# A helical minibinder on a hydrophobic sheet

A tryptophan stood out at one side of the site, on a run of beta strands lined with phenylalanines, leucines and a methionine. The target was an ATP-grasp fold RimK-type domain-containing protein from Flavobacteriaceae, and the binder was a 67-residue helical miniprotein.

Target sequence: MNKKLLLFFLFTTSIGFSQQIEFGPNISYGFTNIANSRVTEGRAVIGDALWNINEGFSVLYYFGNPHQKGTNGIHFEFVNSKRGSKSESNSGSEYNFDSNSLNLNYRRAGSLGNNFGIYADLGFGYNILDNNNIYSGNIDELSAFKKVNTNLTIKTNEITFLFALGVDKLILKDNFVVFFELNGDAGITKINEGSGSYRTQSMGFSTGIRYIINVKKKELN

Starting binder sequence: SDAAKEFLKEAYEEAKEFLKERGLTPEDLKEKSPGEVFDLFKEAADKGQSFKVKFYGWLAFFLSLFR

Predicted structure:
């Protein structure tokens, strides 16, 4: 009984302090567009997808081992991306902004067996938009955009709602994880000054690799 | 949640209409290669379809990779 009681005590205390930290880079491919939720359909001349390759870096903190059981986590991400839109049709005119995003997600993750996992994220992002050199292409289309929202001035920030769904696999003796992820976001706050309400959206998929640090509890002395 | 279910239902109905305009049904996507599904998704995004149609297409593409 004393040995069984000791093992039970060690087991229960170890469970209470188990956690896993991951970090690593990713790349993504997807589209971005500018949506206008308040302008009637007769005025919008932008909204077509602008396709980009983007890059990011993540830090995840899991409150357990996601490849053994259902586990909650916190996912921090920095993303360097382009946001914006093409003008209507294939004219080649674009509005785009270089963007740096600071993203915070809640993650729910679980095991699919054989070192595979599945997860979902929901969160919020803070986008810092660089509004220099935001237009390329046909000047007439720039005038049409400004006509729809006269005196359009683009802010340098946007708050977004984030979502993701992905799968991952432990590799290299469980020291690394590779993942494949569908993700996207939608602006909560407008990007323009003045009248009208323009927001960015994006949707794409990502892949990357993360290094795993297992934070194991020390045995009770 | 009820909101997520309503979103998915609306996305399905809008995507069904998008596919119908192209002579397709949602069931037809199960027979398409991942590349063919991606091309439909790309068309929806390129032509400024609603966020719901684009989401459906992106999800369909993602799922097609695991058939």
């Amino acid at each position: 009984m004393n040995k069984k009681l000791l093992l039970f005590f060690l087991f229960t205390t170890s469970i209470g302090f188990s956690q896993q930290i991951e970090f690593g880079p990713n790349i993504s491919y997807g589209f971005t567009n500018i949506a206008n939720s308040r302008v009637t359909e007769g005025r919008a001349v932008i909204g077509d997808a602008l396709w980009n390759i983007n890059e990011g870096f993540s830090v995840l903190y899991y409150f357990g081992n996601p490849h053994q059981k259902g586990t909650n986590g916190i996912h921090f991400e920095f993303v360097n991306s382009k946001r914006g839109s093409k003008s209507e049709s294939n004219s080649g005119s674009e509005y785009n902004f270089d963007s740096n995003s600071l993203n915070l997600n809640y993650r729910r993750a679980g095991s699919l067996g054989n070192n595979f996992g599945i997860y979902a994220d929901l969160g919020f992002g803070y986008n810092i938009l660089d509004n220099n050199n935001i237009y390329s292409g046909n000047i007439d289309e720039l005038s049409a955009f400004k006509k729809v929202n006269t005196n359009l001035t683009i802010k340098t920030n946007e708050i977004t709602f984030l979502f993701a769904l992905g799968v991952d696999k432990l590799i290299l003796k469980d020291n690394f994880v590779v993942f494949f992820e569908l993700n996207g976001d939608a602006g909560i706050t407008k990007i323009n000054e003045g009248s009208g309400s323009y927001r960015t959206q994006s949707m794409g998929f990502s892949t990357g690799i993360r290094y795993i640090i297992n934070v194991k509890k020390k045995e009770l002395n | 949640s009820d909101a997520a279910k309503e979103f998915l239902k609306e996305a399905y109905e809008e995507a069904k209409e998008f596919l119908k305009e192209r002579g397709l049904t949602p069931e037809d996507l199960k027979e398409k290669s991942p590349g063919e599904v991606f091309d439909l998704f790309k068309e929806a995004a390129d032509k400024g379809q609603s966020f719901k149609v684009k989401f459906y297409g992106w999800l369909a593409f993602f799922l097609s990779l695991f058939r």

All structures and outcomes here came from a structural model, so they are plausible predictions that no experiment has checked.

The binder's third helix lay against that tryptophan, the target's W51, and the nearby F31. Its fourth helix crossed the sheet over the target's M203, L182 and F205. Each trial edited the working design, the best binder up to that point.

## Trial 1: K54->I

The binder's K54 lay against the target's F31 and M203 and hydrogen-bonded to N33. Isoleucine was predicted to weaken binding greatly, and no reliable pose emerged. A short, branched side chain probably could not match lysine's reach or replace its polar tip.

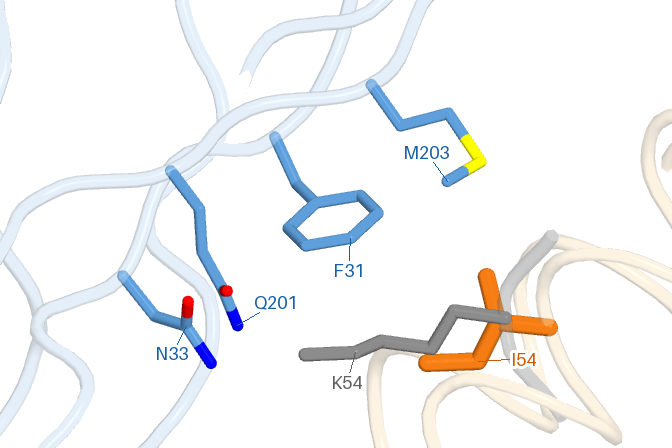
K54->I beside the target's F31, N33 and M203, with the old side chain gray, the new one orange and target residues blue. Throughout, dashed lines are the polar contacts of just the one model drawn; the text follows the consensus of the predictions, so the two can differ.

## Trial 2: D46->L

On the third helix, D46 made a hydrogen bond to the target's W51. The leucine variant ranked worse and could not be placed with confidence. Leucine is similar in size but its side chain cannot accept a hydrogen bond, suggesting that polarity mattered here.

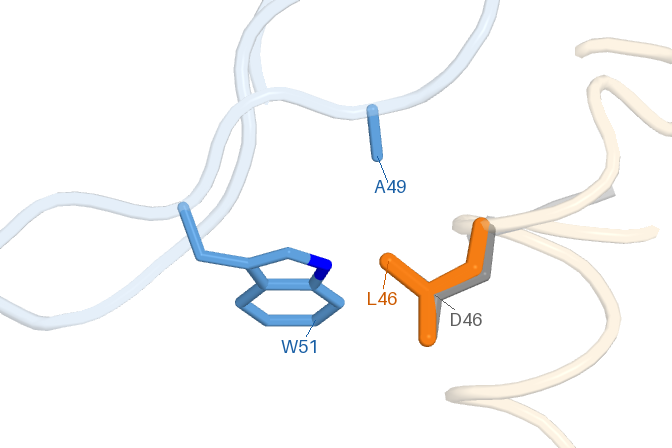
D46->L, laid onto the earlier pose, near the target's A49 and W51.

## Trial 3: F55->M

The ring of F55 rested on the target's F163 and M203. Methionine was predicted to destabilize the complex, and the binding mode became uncertain. Although still hydrophobic, a flexible chain may have been a poor substitute for a broad, rigid face.

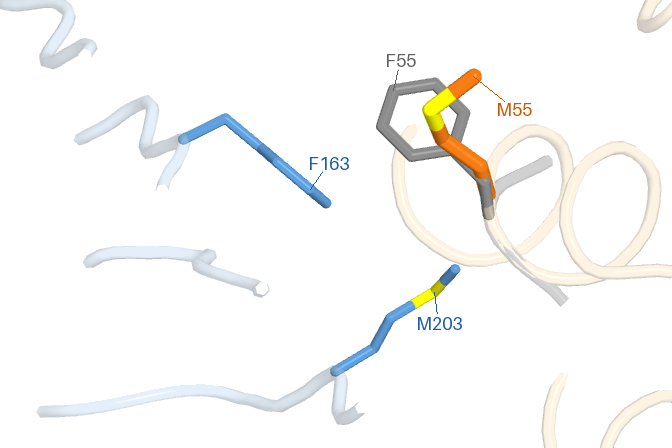
F55->M with the target's F163 and M203.

## Trial 4: F51->L

One turn earlier, the binder's F51 shared the target's F163 and M203. Leucine proved inferior by the score, with no dependable placement. It likely covered too little of this patch, so the starting sequence remained the working design.

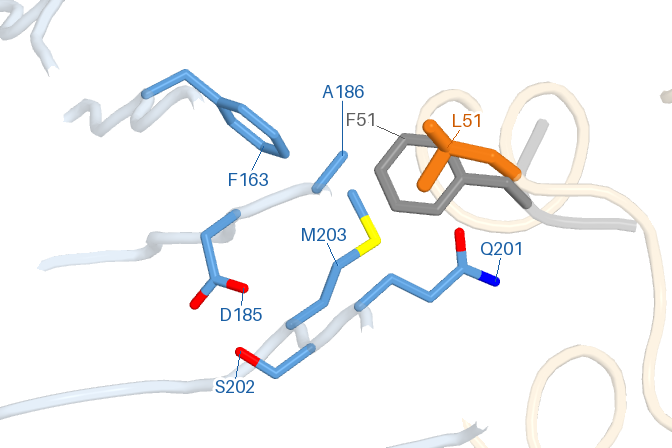
F51->L near the target's F163, Q201 and M203.

## Trial 5: W58->F

The binder's W58 sat centrally, touching the target's W51, L182, M203, G204 and F205 and hydrogen-bonding to the G204 backbone. Phenylalanine was predicted to strengthen binding, and it entered the working design.

The new ring met the target's F31, W51, M203 and F205, while the binder's F62 gained contact with F205. Since the design improved despite losing a hydrogen bond, the indole may have been too bulky for the space.

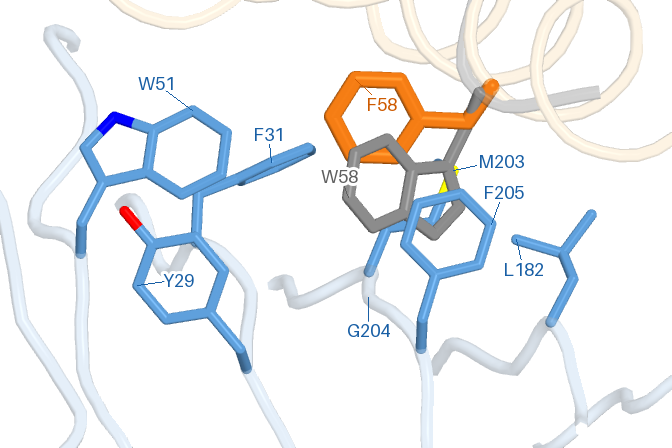
W58->F among the target's F31, W51, L182, M203, G204 and F205.

## Trial 6: A45->V

A45 nestled against the target's F31 and W51, and its backbone hydrogen-bonded to that of the target's A49. With valine the design ranked far worse and lacked a convincing pose. So close an approach probably left no room for two more methyl groups, and valine also suits helices less well.

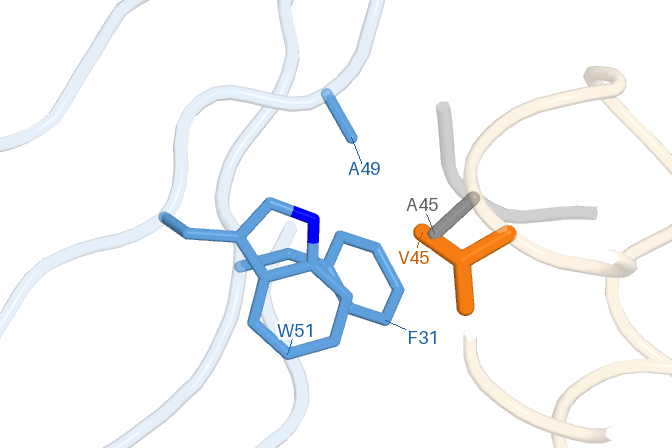
A45->V beside the target's F31, A49 and W51.

## Trial 7: F51->L

This edit was repeated with F58 in place, where the binder's F51 touched the target's F163, Q201 and M203. It was again predicted to weaken binding and left the pose unresolved. The same result in both backgrounds supported a preference for the larger ring.

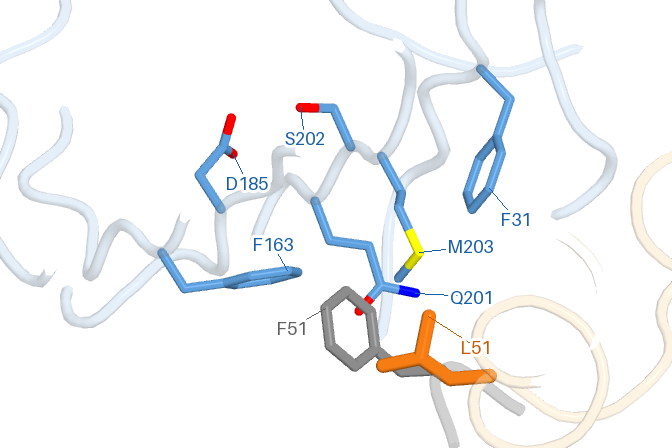
F51->L in the F58 background, near the target's F163, Q201 and M203.

## Trial 8: F62->L

F62 spread across the target's L165, G166, F180, E181, L182 and F205. Leucine was predicted to destabilize the complex severely, and the model settled on no trustworthy arrangement. Glycine leaves a hollow in a sheet's surface, and the ring likely filled the one over G166 as leucine could not.

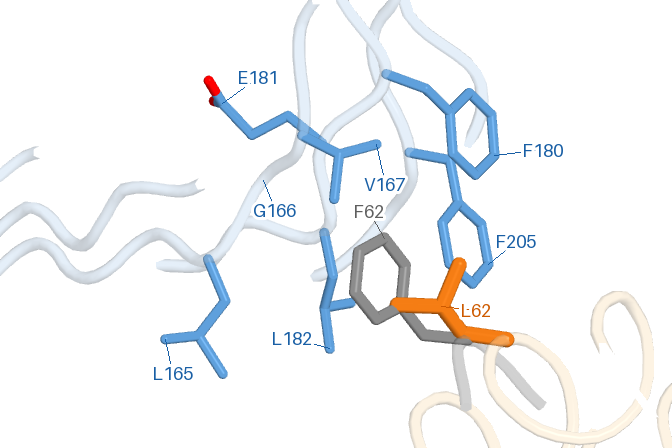
F62->L over the target's L165, G166, F180, L182 and F205.

## Trial 9: K42->R

The binder's K42 lay along the target's W51. Arginine ranked worse and was not kept. It preserved that contact and added a hydrogen bond to the target's Y29, but the backbone bond between the binder's A45 and the target's A49 disappeared. Accommodating the larger head group may have shifted the helix unfavorably.

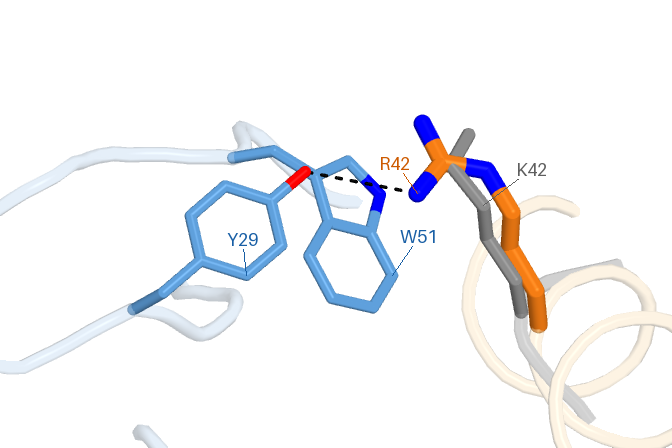
K42->R with the target's Y29 and W51.

## Trial 10: K47->P

K47, at the end of the third helix, made a backbone hydrogen bond to the target's R43. The proline variant was far inferior by the score, and its position on the target was uncertain. Proline lacks an amide hydrogen and restricts the backbone, so it probably distorted the segment carrying the binder's A45 and D46.

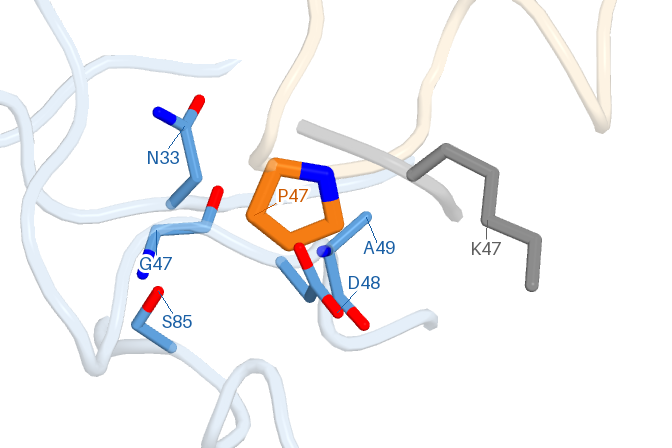
K47->P, laid onto the earlier pose, near the target's N33, D48 and A49.

## Trial 11: D46->V

D46 still held its hydrogen bond to the target's W51. Valine was predicted to weaken binding sharply, and no credible pose was found. Like leucine, it removed the acceptor, and its branching next to the backbone may also have strained the helix.

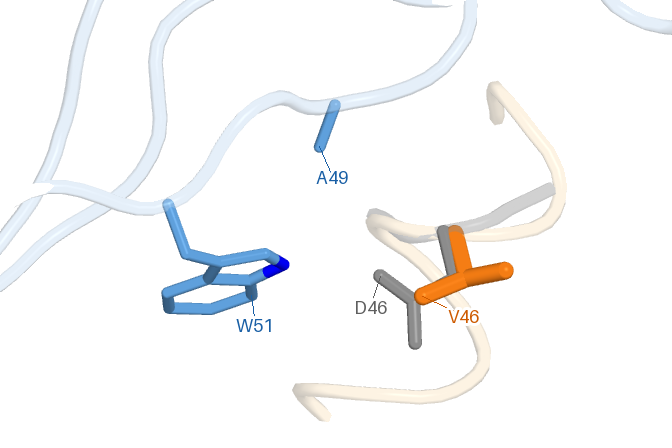
D46->V, laid onto the earlier pose, beside the target's A49 and W51.

## Trial 12: F58->A

The binder's F58 contacted the target's F31, W51, M203 and F205. Cutting it back to alanine was predicted to stabilize the complex greatly, and this became the working design.

A58 touched the target's L182 and M203, and the third helix changed its contacts. The binder's F38 left the target's W51 for Y29 and F205, while the binder's F41 regained F31. The ring at 58 had probably acted as a wedge, and removing it let the surrounding aromatics settle onto the sheet.

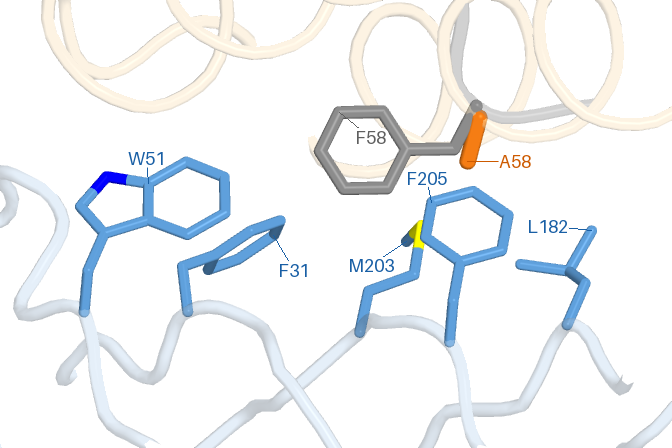
F58->A among the target's F31, W51, L182, M203 and F205.

## Trial 13: E31->D

The binder's E31, on the second helix, had no lasting contact with the target. Aspartate ranked worse and made none either. The interface offered no explanation, though aspartate's lower helix propensity might have played a part.

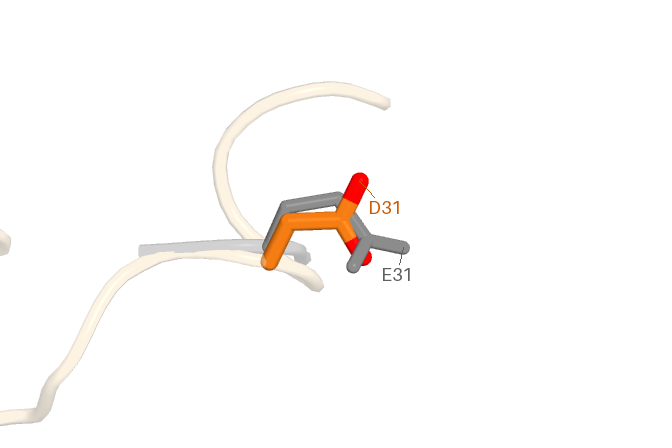
E31->D, with no target residue close enough to draw.

## Trial 14: K47->D

By this stage K47 made no steady contact with the target. Aspartate was superior by the score and was carried forward alongside A58. It formed no persistent contact of its own, so the gain was unexplained, although the charge reversal could have altered local electrostatics.

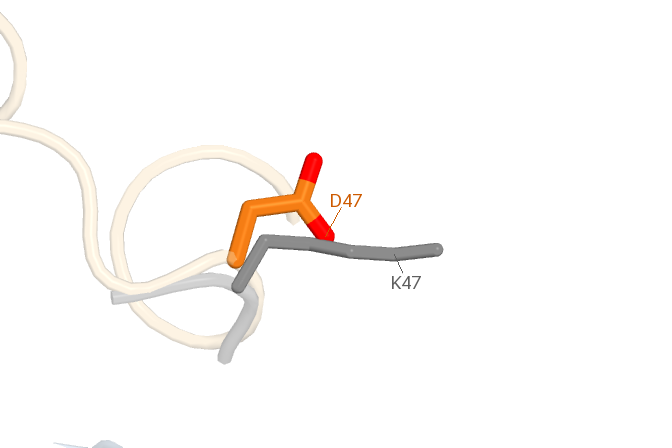
K47->D, with no target residue near enough to be shown.

## Trial 15: A58->F

In the working design, A58 touched the target's L182, M203 and F205. Restoring phenylalanine was predicted to weaken binding by a wide margin.

The ring returned to the target's F31 and W51, and the binder's F41 lost both, while its F38 lost the target's Y29. The binder's K54 recovered a hydrogen bond to the target's N33, which did not compensate. This supported the idea that a ring at 58 displaced the third helix's aromatics.

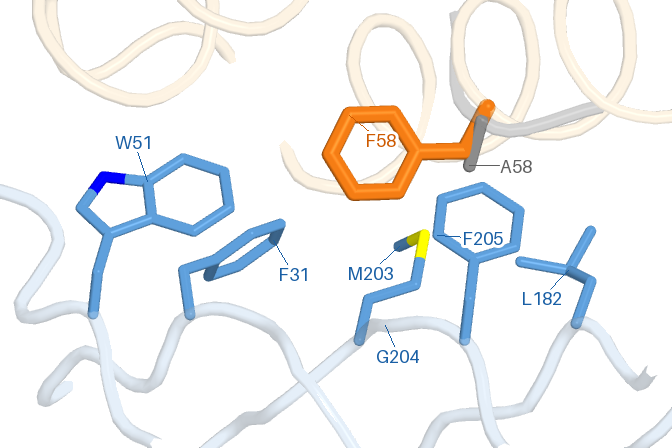
A58->F with the target's F31, W51, L182, M203 and F205.

## Trial 16: V37->I

V37, on the third helix, had no regular partner on the target. The isoleucine variant ranked about the same, and valine stayed. I37 likewise made no steady contact, and although the bond from the binder's K54 to the target's N33 reappeared, it brought no evident benefit.

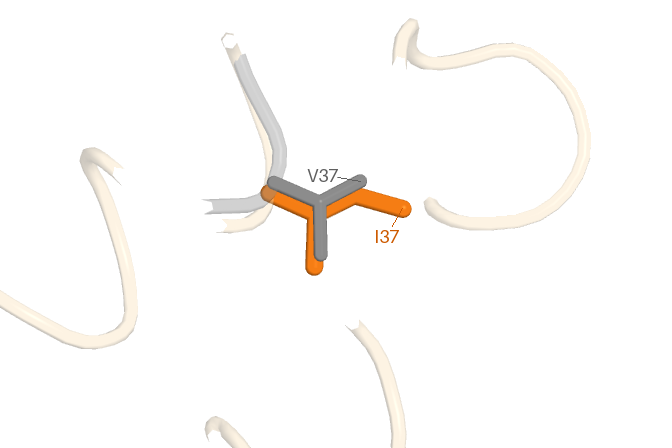
V37->I, with no target residue within drawing range.

## Trial 17: F62->V

F62 still covered the target's L165, G166, F180, E181, L182 and F205. With valine the design was far inferior by the score. V62 reached only F205, and the binder's A58 and L59 lost the target's M203 and L182, respectively. As with leucine, a smaller side chain seemed unable to anchor the fourth helix.

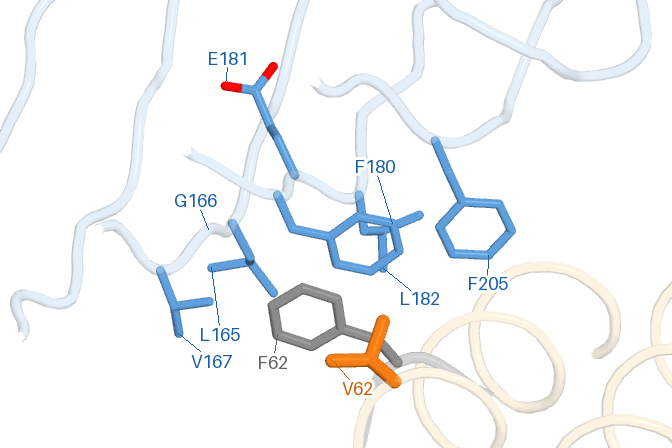
F62->V over the target's L165, G166, F180, L182 and F205.

## Trial 18: A58->W

This edit put the original tryptophan in place of A58, which sat against the target's L182, M203 and F205. It was predicted to destabilize the complex markedly and gave no confident placement. The result fit the order seen at this position, alanine over phenylalanine over tryptophan, and pointed again to crowding.

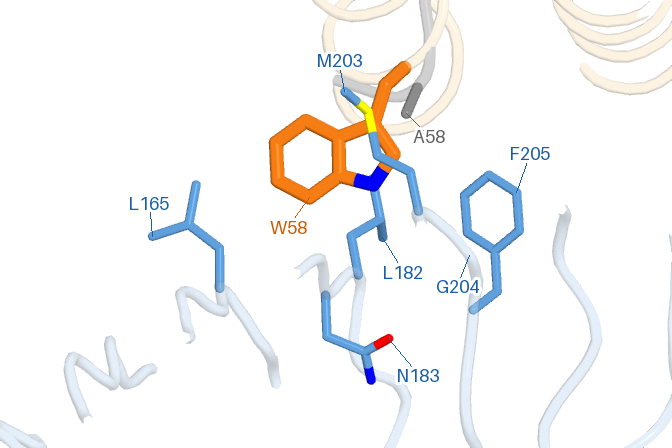
A58->W near the target's L182, M203, G204 and F205.

## The resulting design

The best design was the one from trial 14, carrying W58->A and K47->D. It ranked far better than the start, and its interface was predicted with confidence.

Final binder sequence: SDAAKEFLKEAYEEAKEFLKERGLTPEDLKEKSPGEVFDLFKEAADDGQSFKVKFYGALAFFLSLFR

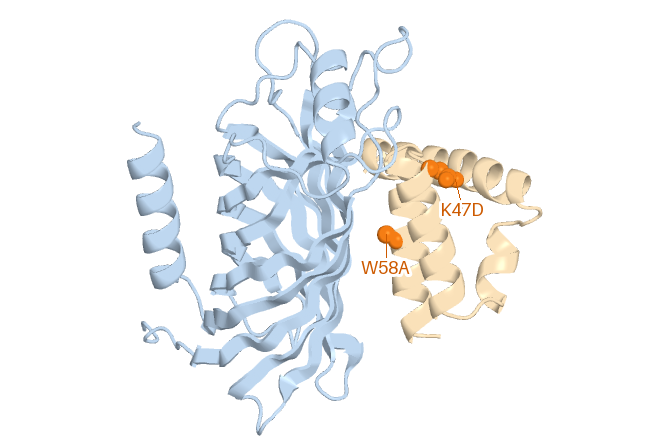
The final complex, with the target pale blue, the binder pale orange and the side chains that differ from the start as orange spheres.

## What this target wants

The predictions favored large aromatics around a small central residue. On the binder's fourth helix, that meant phenylalanine at 62 over the target's G166 and L182, phenylalanines at 51 and 55 against F163 and M203, and alanine at 58. A small residue at 58 appeared to let the binder's F38 and F41 reach the target's Y29, F31 and F205. The binder's L59, F61, L65 and F66 extended the hydrophobic face but were never varied.

Beside the target's W51, the model preferred alanine at binder position 45, a hydrogen-bonding aspartate at 46 and lysine over arginine at 42. Lysine also outranked isoleucine at 54, though its bond to the target's N33 was absent from the final complex. Aspartate was favored at 47, for unclear reasons.

The predictions argued against bulk at 45 or 58, non-aromatic replacements at 51, 55 or 62, hydrophobic residues at 46 and proline at 47. An added hydrogen bond was no guarantee of improvement, and close fit to the sheet appeared to count for more.